Mutations in a nanobody designed against a DUF892 family protein

Target, a DUF892 family protein from an Actinomycetes bacterium: MAVPGKTIESPRELFFNKLGAALTMEETILELLEKLQEEAHDPALRRNLKQHHRETQGHVENLNQVFTALGRKPEEQPCPAIEGLKKEGDQLLGRVGESLVDSAILDGVIETEHYEIAVYDALIIKAERMGDDDVIALLNENIEEEEATLKKAIAAAEQFAKTTVRQTA

Starting nanobody, numbered sequentially along the chain: EVQLVESGGGLVQAGGSLRLFCAASGFTVGDHTMAWLRQAPGKRREWVALIYLGRPNFYADSVKDRFTISRDNAKNTVSLQMNSLKPEDTAIYFCARLRIRGGRLWGQGTQVTVSS

Every effect described here is judged from a predicted complex, so structures and outcomes alike are computed rather than measured.

(1) The first mutant combines L50S and Y52K in the binder's CDR2. Leu50 only grazes target Ile136, while Tyr52 rests against target Ile124 and hydrogen-bonds to Glu128. The pair is predicted to be severely damaging, and the starting design remains the parent sequence. No reliable binding orientation emerges. Loss of the tyrosine's ring and hydroxyl is a plausible cause, although the two mutations are not separated.

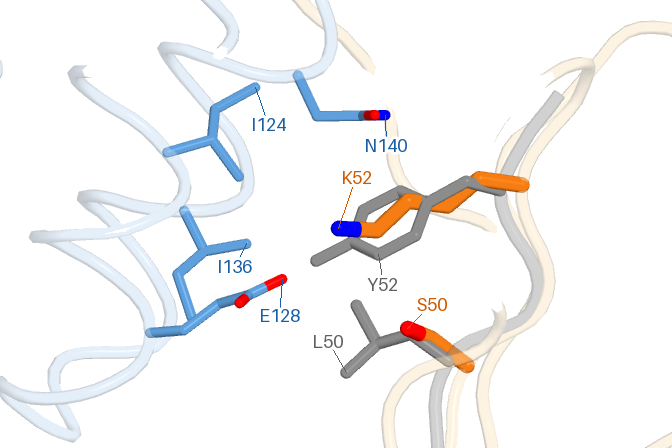
Y52K and L50S superimposed on the parent pose, with old side chains in gray, new ones in orange, and target Ile124, Glu128, Ile136 and Asn140 in blue. Only one of the repeated predictions is pictured each time, with dashes for its possible hydrogen bonds; the text counts only contacts that most of the models share.

(2) G54F in CDR2 is paired with R101K in CDR3. Gly54 scarcely reaches target Glu147, while Arg101 contacts target Gly58 and forms salt bridges with Glu141 and Glu145. The modelled interface improves, and this mutant becomes the parent sequence. Phe54 lies against target Glu144 and Glu147, and Lys101 keeps the packing with Glu141 and the bridge to Glu145. The new ring may help by covering the aliphatic stems of the glutamates, but this comparison alone cannot assign the gain.

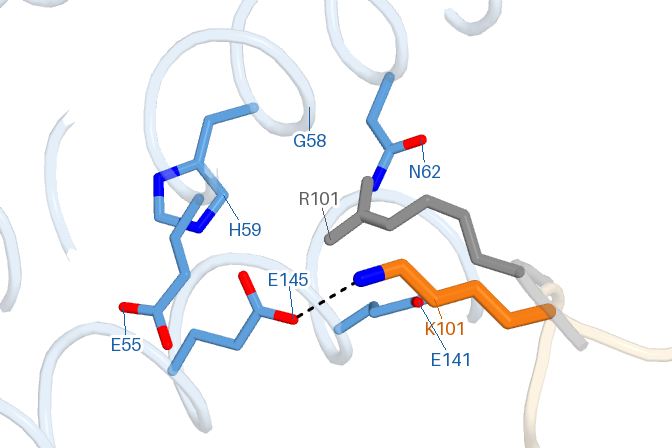
R101K with target Gly58, Glu141, Glu145 and nearby residues.

(3) I100V shortens a CDR3 side chain that touches target Ala137 and Leu138. The mutation is predicted to be tolerated, with essentially no change, and is not carried forward. Val100 keeps both contacts and shows a backbone hydrogen bond to target Glu141. This small hydrophobic patch apparently has little need for isoleucine's extra carbon.

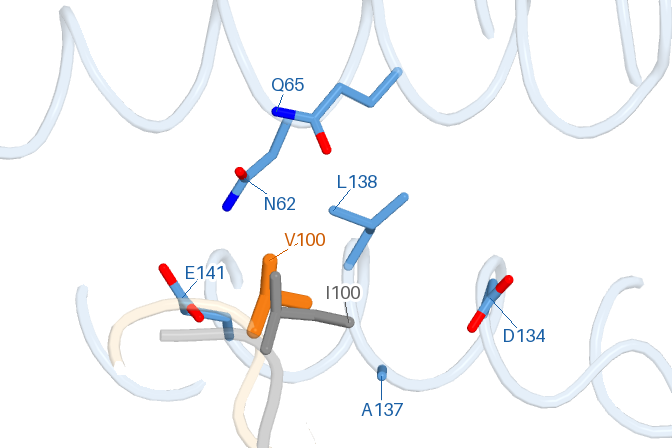
I100V with target residues including Ala137, Leu138 and Glu141.

(4) F54G removes the CDR2 ring that covers target Glu144 and Glu147. The mutant is expected to be a weaker binder, so Phe54 stays. Glycine makes only marginal contact with Glu147. Because binder Lys101 is unchanged, this comparison isolates position 54 and suggests that a large side chain contributes useful packing even against acidic residues.

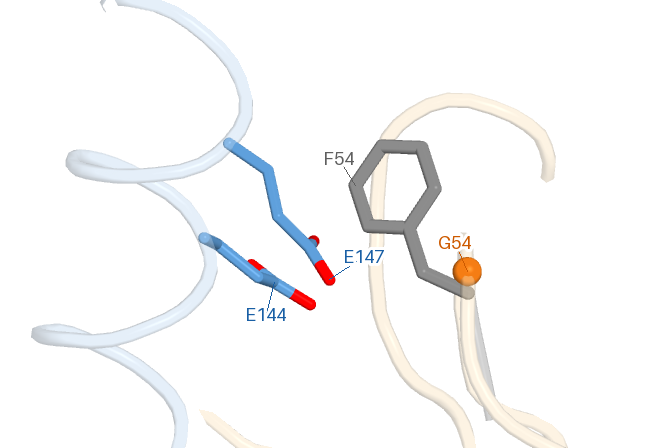
F54G beside target Glu144 and Glu147.

(5) F58I in CDR2 accompanies K101L and R104G in CDR3. Phe58 contacts target Glu128, Lys101 touches target Glu141 and pairs with Glu145, and Arg104 touches target Asp133 and pairs with Asp134. The modelled interaction gets much weaker, and the parent sequence is kept. The nanobody cannot be placed with confidence. Removing two positive charges that face an acidic surface is a likely contributor, though no single mutation can be blamed.

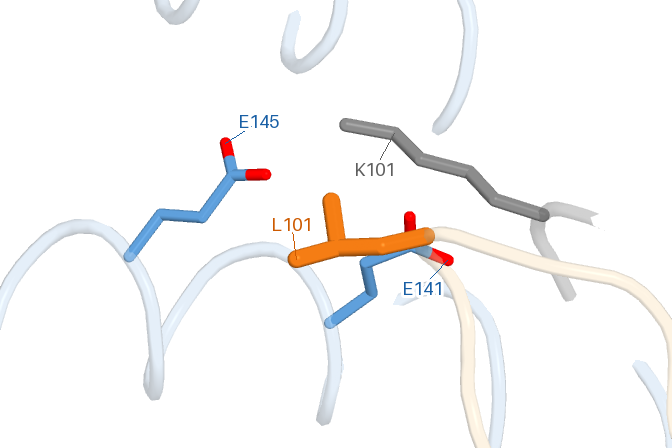
K101L overlaid on the parent pose, with target Glu141 and Glu145.

(6) This mutant carries Y52D, R55Q and R104K. Tyr52 contacts target Ile124, Asn140 and Glu128. Arg55, also in CDR2, lies against target Ile124 and forms salt bridges with Asp121 and Glu128, while Arg104 engages target Asp133 and Asp134. Together the mutations are predicted to impair binding greatly, and none is retained. There is no dependable pose from which to read contacts. Adding a carboxylate and removing a positive charge near target Glu128 could turn attraction into repulsion.

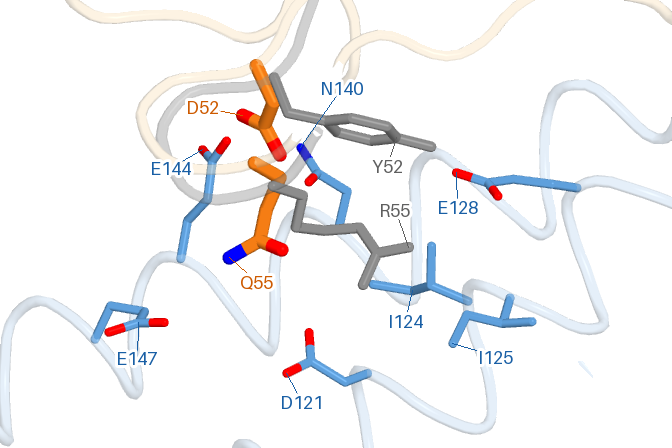
R55Q and Y52D placed on the parent pose, with target residues including Asp121, Ile124, Glu128 and Asn140.

(7) F54L and R55Y alter adjacent CDR2 residues. Phe54 covers target Glu144 and Glu147, and Arg55 bridges target Asp121 and Glu128. The modelled interface deteriorates sharply, leaving the parent sequence in place. The binding geometry becomes uncertain. Tyrosine cannot reproduce arginine's salt bridges, which may be the main cost, but the leucine could also contribute.

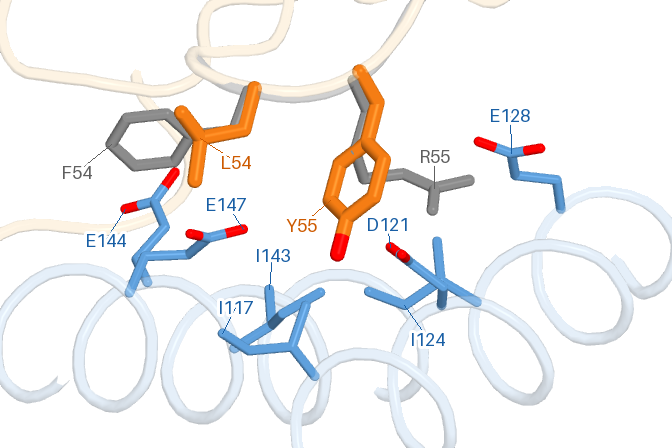
R55Y and F54L overlaid on the parent pose, with target residues including Asp121, Glu128, Glu144 and Glu147.

(8) K101H replaces the CDR3 lysine that leans on target Glu141 and pairs with Glu145. The mutation is predicted to impair binding and is dropped. His101 still touches Glu141 and hydrogen-bonds to it through both backbone and side chain, but the Glu145 salt bridge is gone. Histidine is shorter and mostly neutral, and its hydrogen bonds seem not to make up for the lost charge pair.

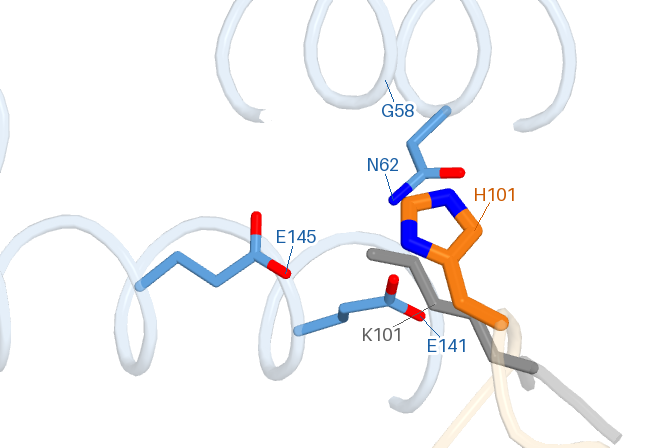
K101H with target Gly58, Asn62, Glu141 and Glu145.

(9) Y52N changes only the CDR2 tyrosine, which sits against target Ile124 and Asn140 and hydrogen-bonds to Glu128. A far weaker binder is expected, and Tyr52 is kept. No well-defined complex is obtained. Asparagine can also form hydrogen bonds, so the result suggests that this position depends on the tyrosine's reach and aromatic surface.

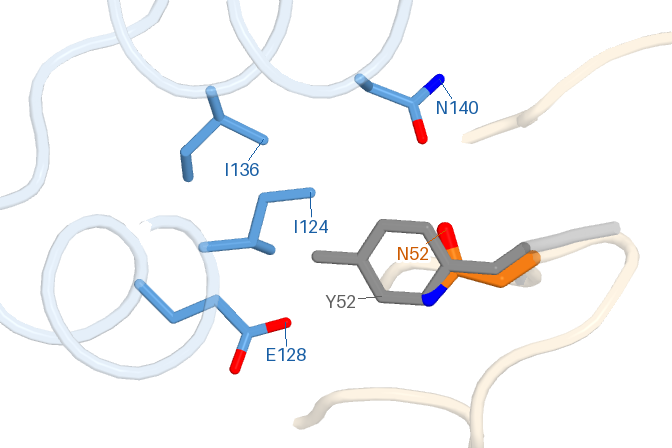
Y52N superimposed on the parent pose, with target Ile124, Glu128, Ile136 and Asn140.

(10) F58N substitutes a small amide for the CDR2 ring that rests on target Glu128. The modelled interaction gets much stronger, and the mutant becomes the parent sequence. Asn58 preserves the contact with Glu128 and adds a hydrogen bond to it. In the binder framework, Arg45 gains salt bridges to target Asp133 and Asp134, and Leu37 takes over from Trp47 in packing against Asp133. A hydrogen-bond donor probably suits the carboxylate better than a phenyl ring does, and the framework rearrangement may account for part of the gain.

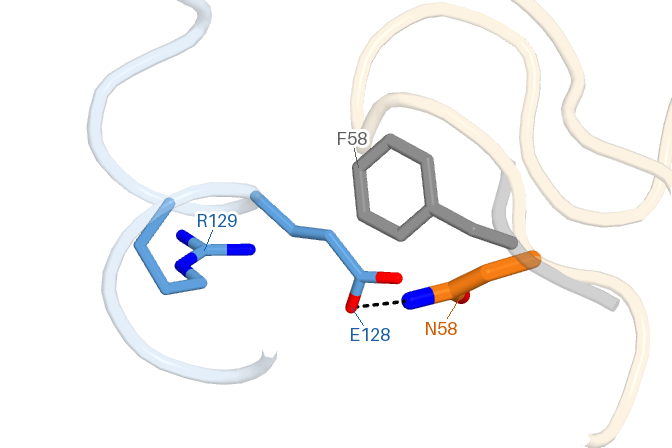
F58N beside target Glu128 and Arg129.

(11) R55Y and R104H replace two binder arginines. Arg55 pairs with target Asp121 and Glu128, while Arg104 pairs with target Asp133 and Asp134 and touches Ala137. The combination is predicted to be highly damaging and is not adopted. The nanobody has no trustworthy placement, plausibly because salt bridges to two acidic patches are removed at once. As in mutant 7, the effect of R55Y is not isolated.

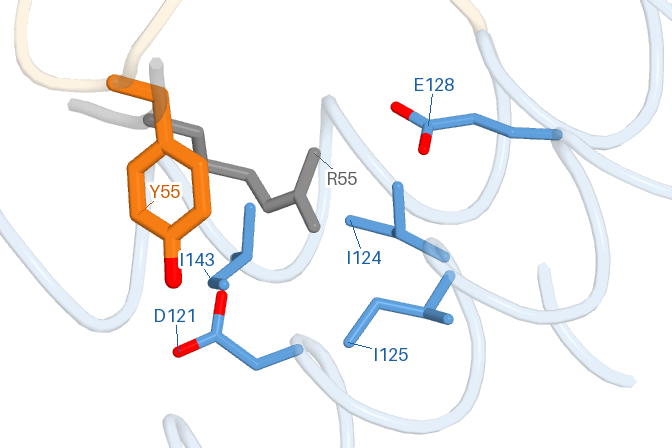
R55Y placed on the parent pose, with target residues including Asp121, Ile124 and Glu128.

(12) N58R is combined with L98F in CDR3. Asn58 hydrogen-bonds to target Glu128, and Leu98 touches target Ala137. The modelled interaction is about as strong as before, so the parent sequence stands. Arg58 forms a salt bridge with Glu128, and Phe98 reaches target Ile136 as well as Ala137. Binder Lys101 gains a bridge to target Glu141, while binder Leu50 loses contact with Glu128. The mutations may each be neutral, or their effects may cancel.

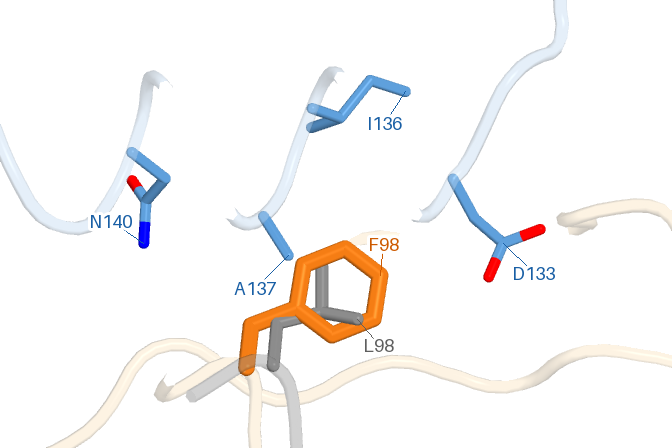
L98F with target Asp133, Ile136, Ala137 and Asn140.

(13) G103D adds an acidic side chain at a CDR3 position that has no persistent contact with the target. The mutation is predicted to impair binding severely, and Gly103 stays. Asp103 makes no stable contact either, but binder Lys101 loses its salt bridge to target Glu145. Direct contacts do not explain so large an effect. The loop may need glycine's conformational freedom, or the acidic target may repel the added charge.

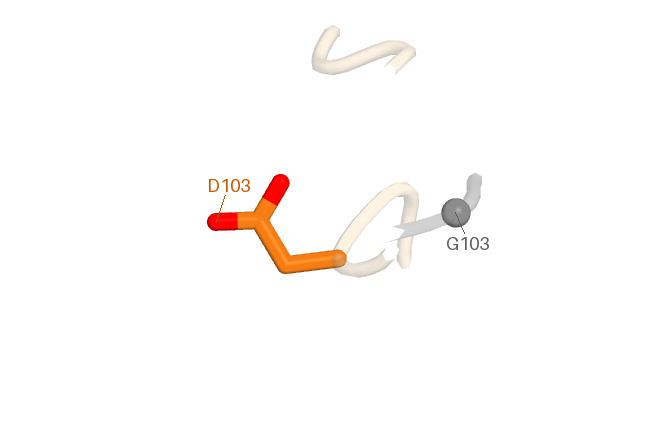
G103D, with no target residue near enough to be drawn.

(14) Y52D, L98I and K101S are introduced together. Tyr52 contacts target Glu128 and Asn140, Leu98 touches target Ala137, and Lys101 engages target Glu141 and Glu145. This mutant is expected to be a much weaker binder and is set aside. Its position on the target is unresolved. The result fits the sensitivity to replacing Tyr52 or Lys101 alone, and reveals little about Ile98.

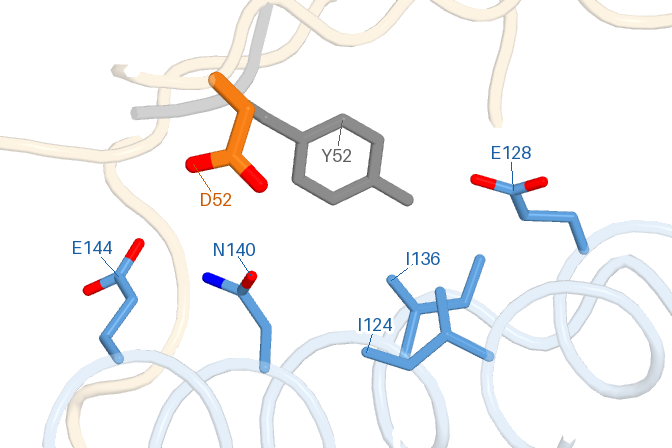
Y52D overlaid on the parent pose, with target residues including Ile124, Glu128 and Asn140.

(15) F54G is paired with I100R. Phe54 lies over target Glu144 and Glu147, while Ile100 contacts target Ala137, Leu138 and Glu141. The modelled interface deteriorates markedly, and neither mutation is kept. Gly54 has no lasting contact. Arg100 retains Leu138 and a backbone hydrogen bond to Glu141, but binder positions 98, 100 and 104 all lose their packing against Ala137. A long, charged side chain probably fits this hydrophobic patch poorly, adding to the cost already seen for F54G.

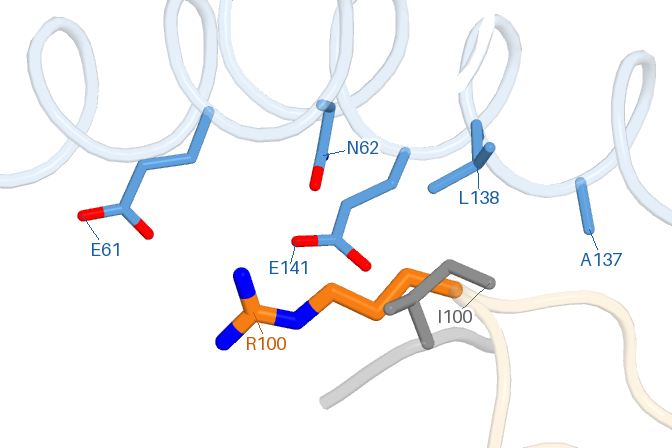
I100R with target Glu61, Asn62, Ala137, Leu138 and Glu141.

(16) L50I, L98F and I100P change three hydrophobic binder residues. Leu50 touches target Glu128, and Leu98 touches target Ala137. Ile100 lies against target Ala137, Leu138 and Glu141, with a backbone hydrogen bond to the last. The combination is predicted to be advantageous and becomes the parent sequence. Ile50 now meets target Ile136, and Phe98 spreads across target Asp133, Ile136 and Ala137. Pro100 keeps the isoleucine's packing partners, although binder positions 100 and 101 lose their backbone hydrogen bonds to Glu141. Fuller burial of Ile136 and a stiffer CDR3 may outweigh those losses, but the individual contributions are unknown.

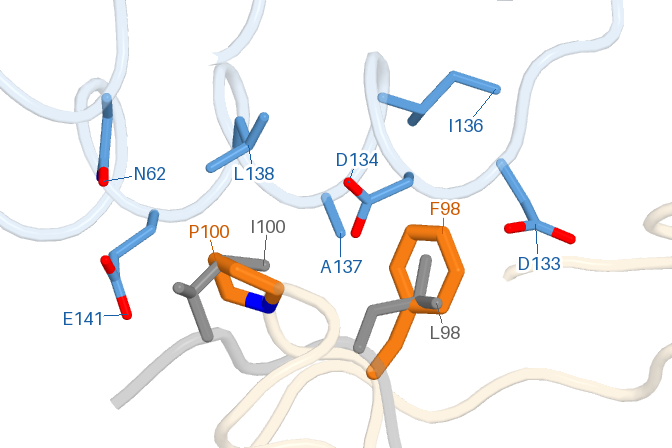
I100P and L98F with target residues including Asp133, Ile136, Ala137, Leu138 and Glu141.

(17) F98R puts a positive charge in place of the CDR3 ring that contacts target Asp133, Ile136 and Ala137. The modelled interaction gets far weaker, so Phe98 is retained. No convincing arrangement of the complex is found. Despite the nearby aspartate, this site appears to favor nonpolar packing, which both leucine and phenylalanine can supply.

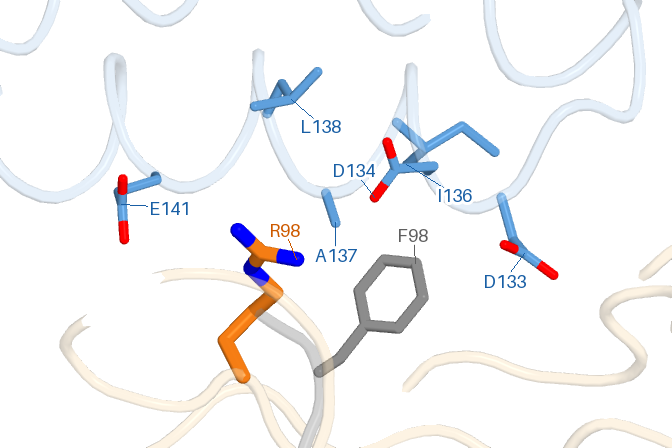
F98R superimposed on the parent pose, with target residues including Asp133, Ile136 and Ala137.

The best design overall is mutant 16, which carries L50I, G54F, F58N, L98F, I100P and R101K relative to the start. Its interface is predicted with confidence, and it is expected to be a much stronger binder than the starting nanobody.

Final sequence: EVQLVESGGGLVQAGGSLRLFCAASGFTVGDHTMAWLRQAPGKRREWVAIIYLFRPNNYADSVKDRFTISRDNAKNTVSLQMNSLKPEDTAIYFCARFRPKGGRLWGQGTQVTVSS

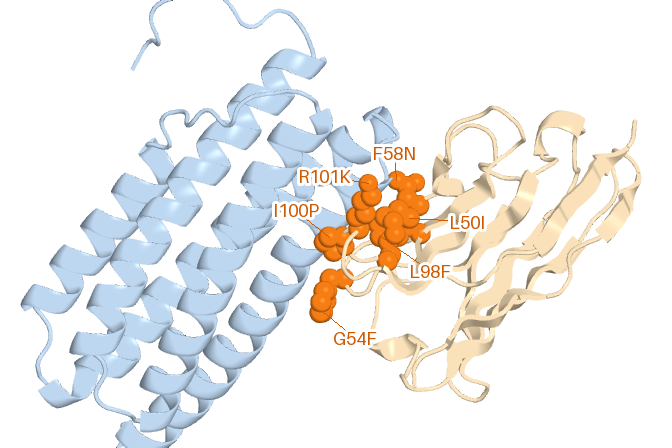
The whole final complex, with the target in pale blue, the binder in pale orange and side chains that differ from the start as orange spheres.

Against this acidic, largely helical surface, the predictions favor a binder that combines positive charges and hydrogen-bond donors with nonpolar cover for the hydrophobic patches. In the final model, binder Arg55 pairs with target Asp121 and Glu128, Arg104 with target Asp133 and Asp134, and Arg45 with target Asp133. Arg55 and Arg104 appear worth keeping, although each is replaced only alongside other mutations. At binder position 101, lysine is preferred to histidine, even though it is not among the final model's main contacts. Further support comes from unmutated binder residues: Thr33 hydrogen-bonds to target Asn140 and Glu144, Trp47 lies against target residues from Glu128 to Ile136, and Asp61 pairs with target Arg129.

Single mutations give the clearest support for three CDR2 residues: Tyr52 for its ring and hydroxyl, Phe54 for packing over target Glu144 and Glu147, and Asn58 as a polar partner for target Glu128. Around target Ile136, Ala137 and Leu138, the predictions favor nonpolar side chains at binder positions 50, 98 and 100, with isoleucine, phenylalanine and proline the best combination tried. They disfavor shrinking Tyr52, returning position 54 to glycine, stripping away the basic residues, replacing Gly103 with aspartate, and placing arginine over the hydrophobic patch at position 98 or, less certainly, position 100.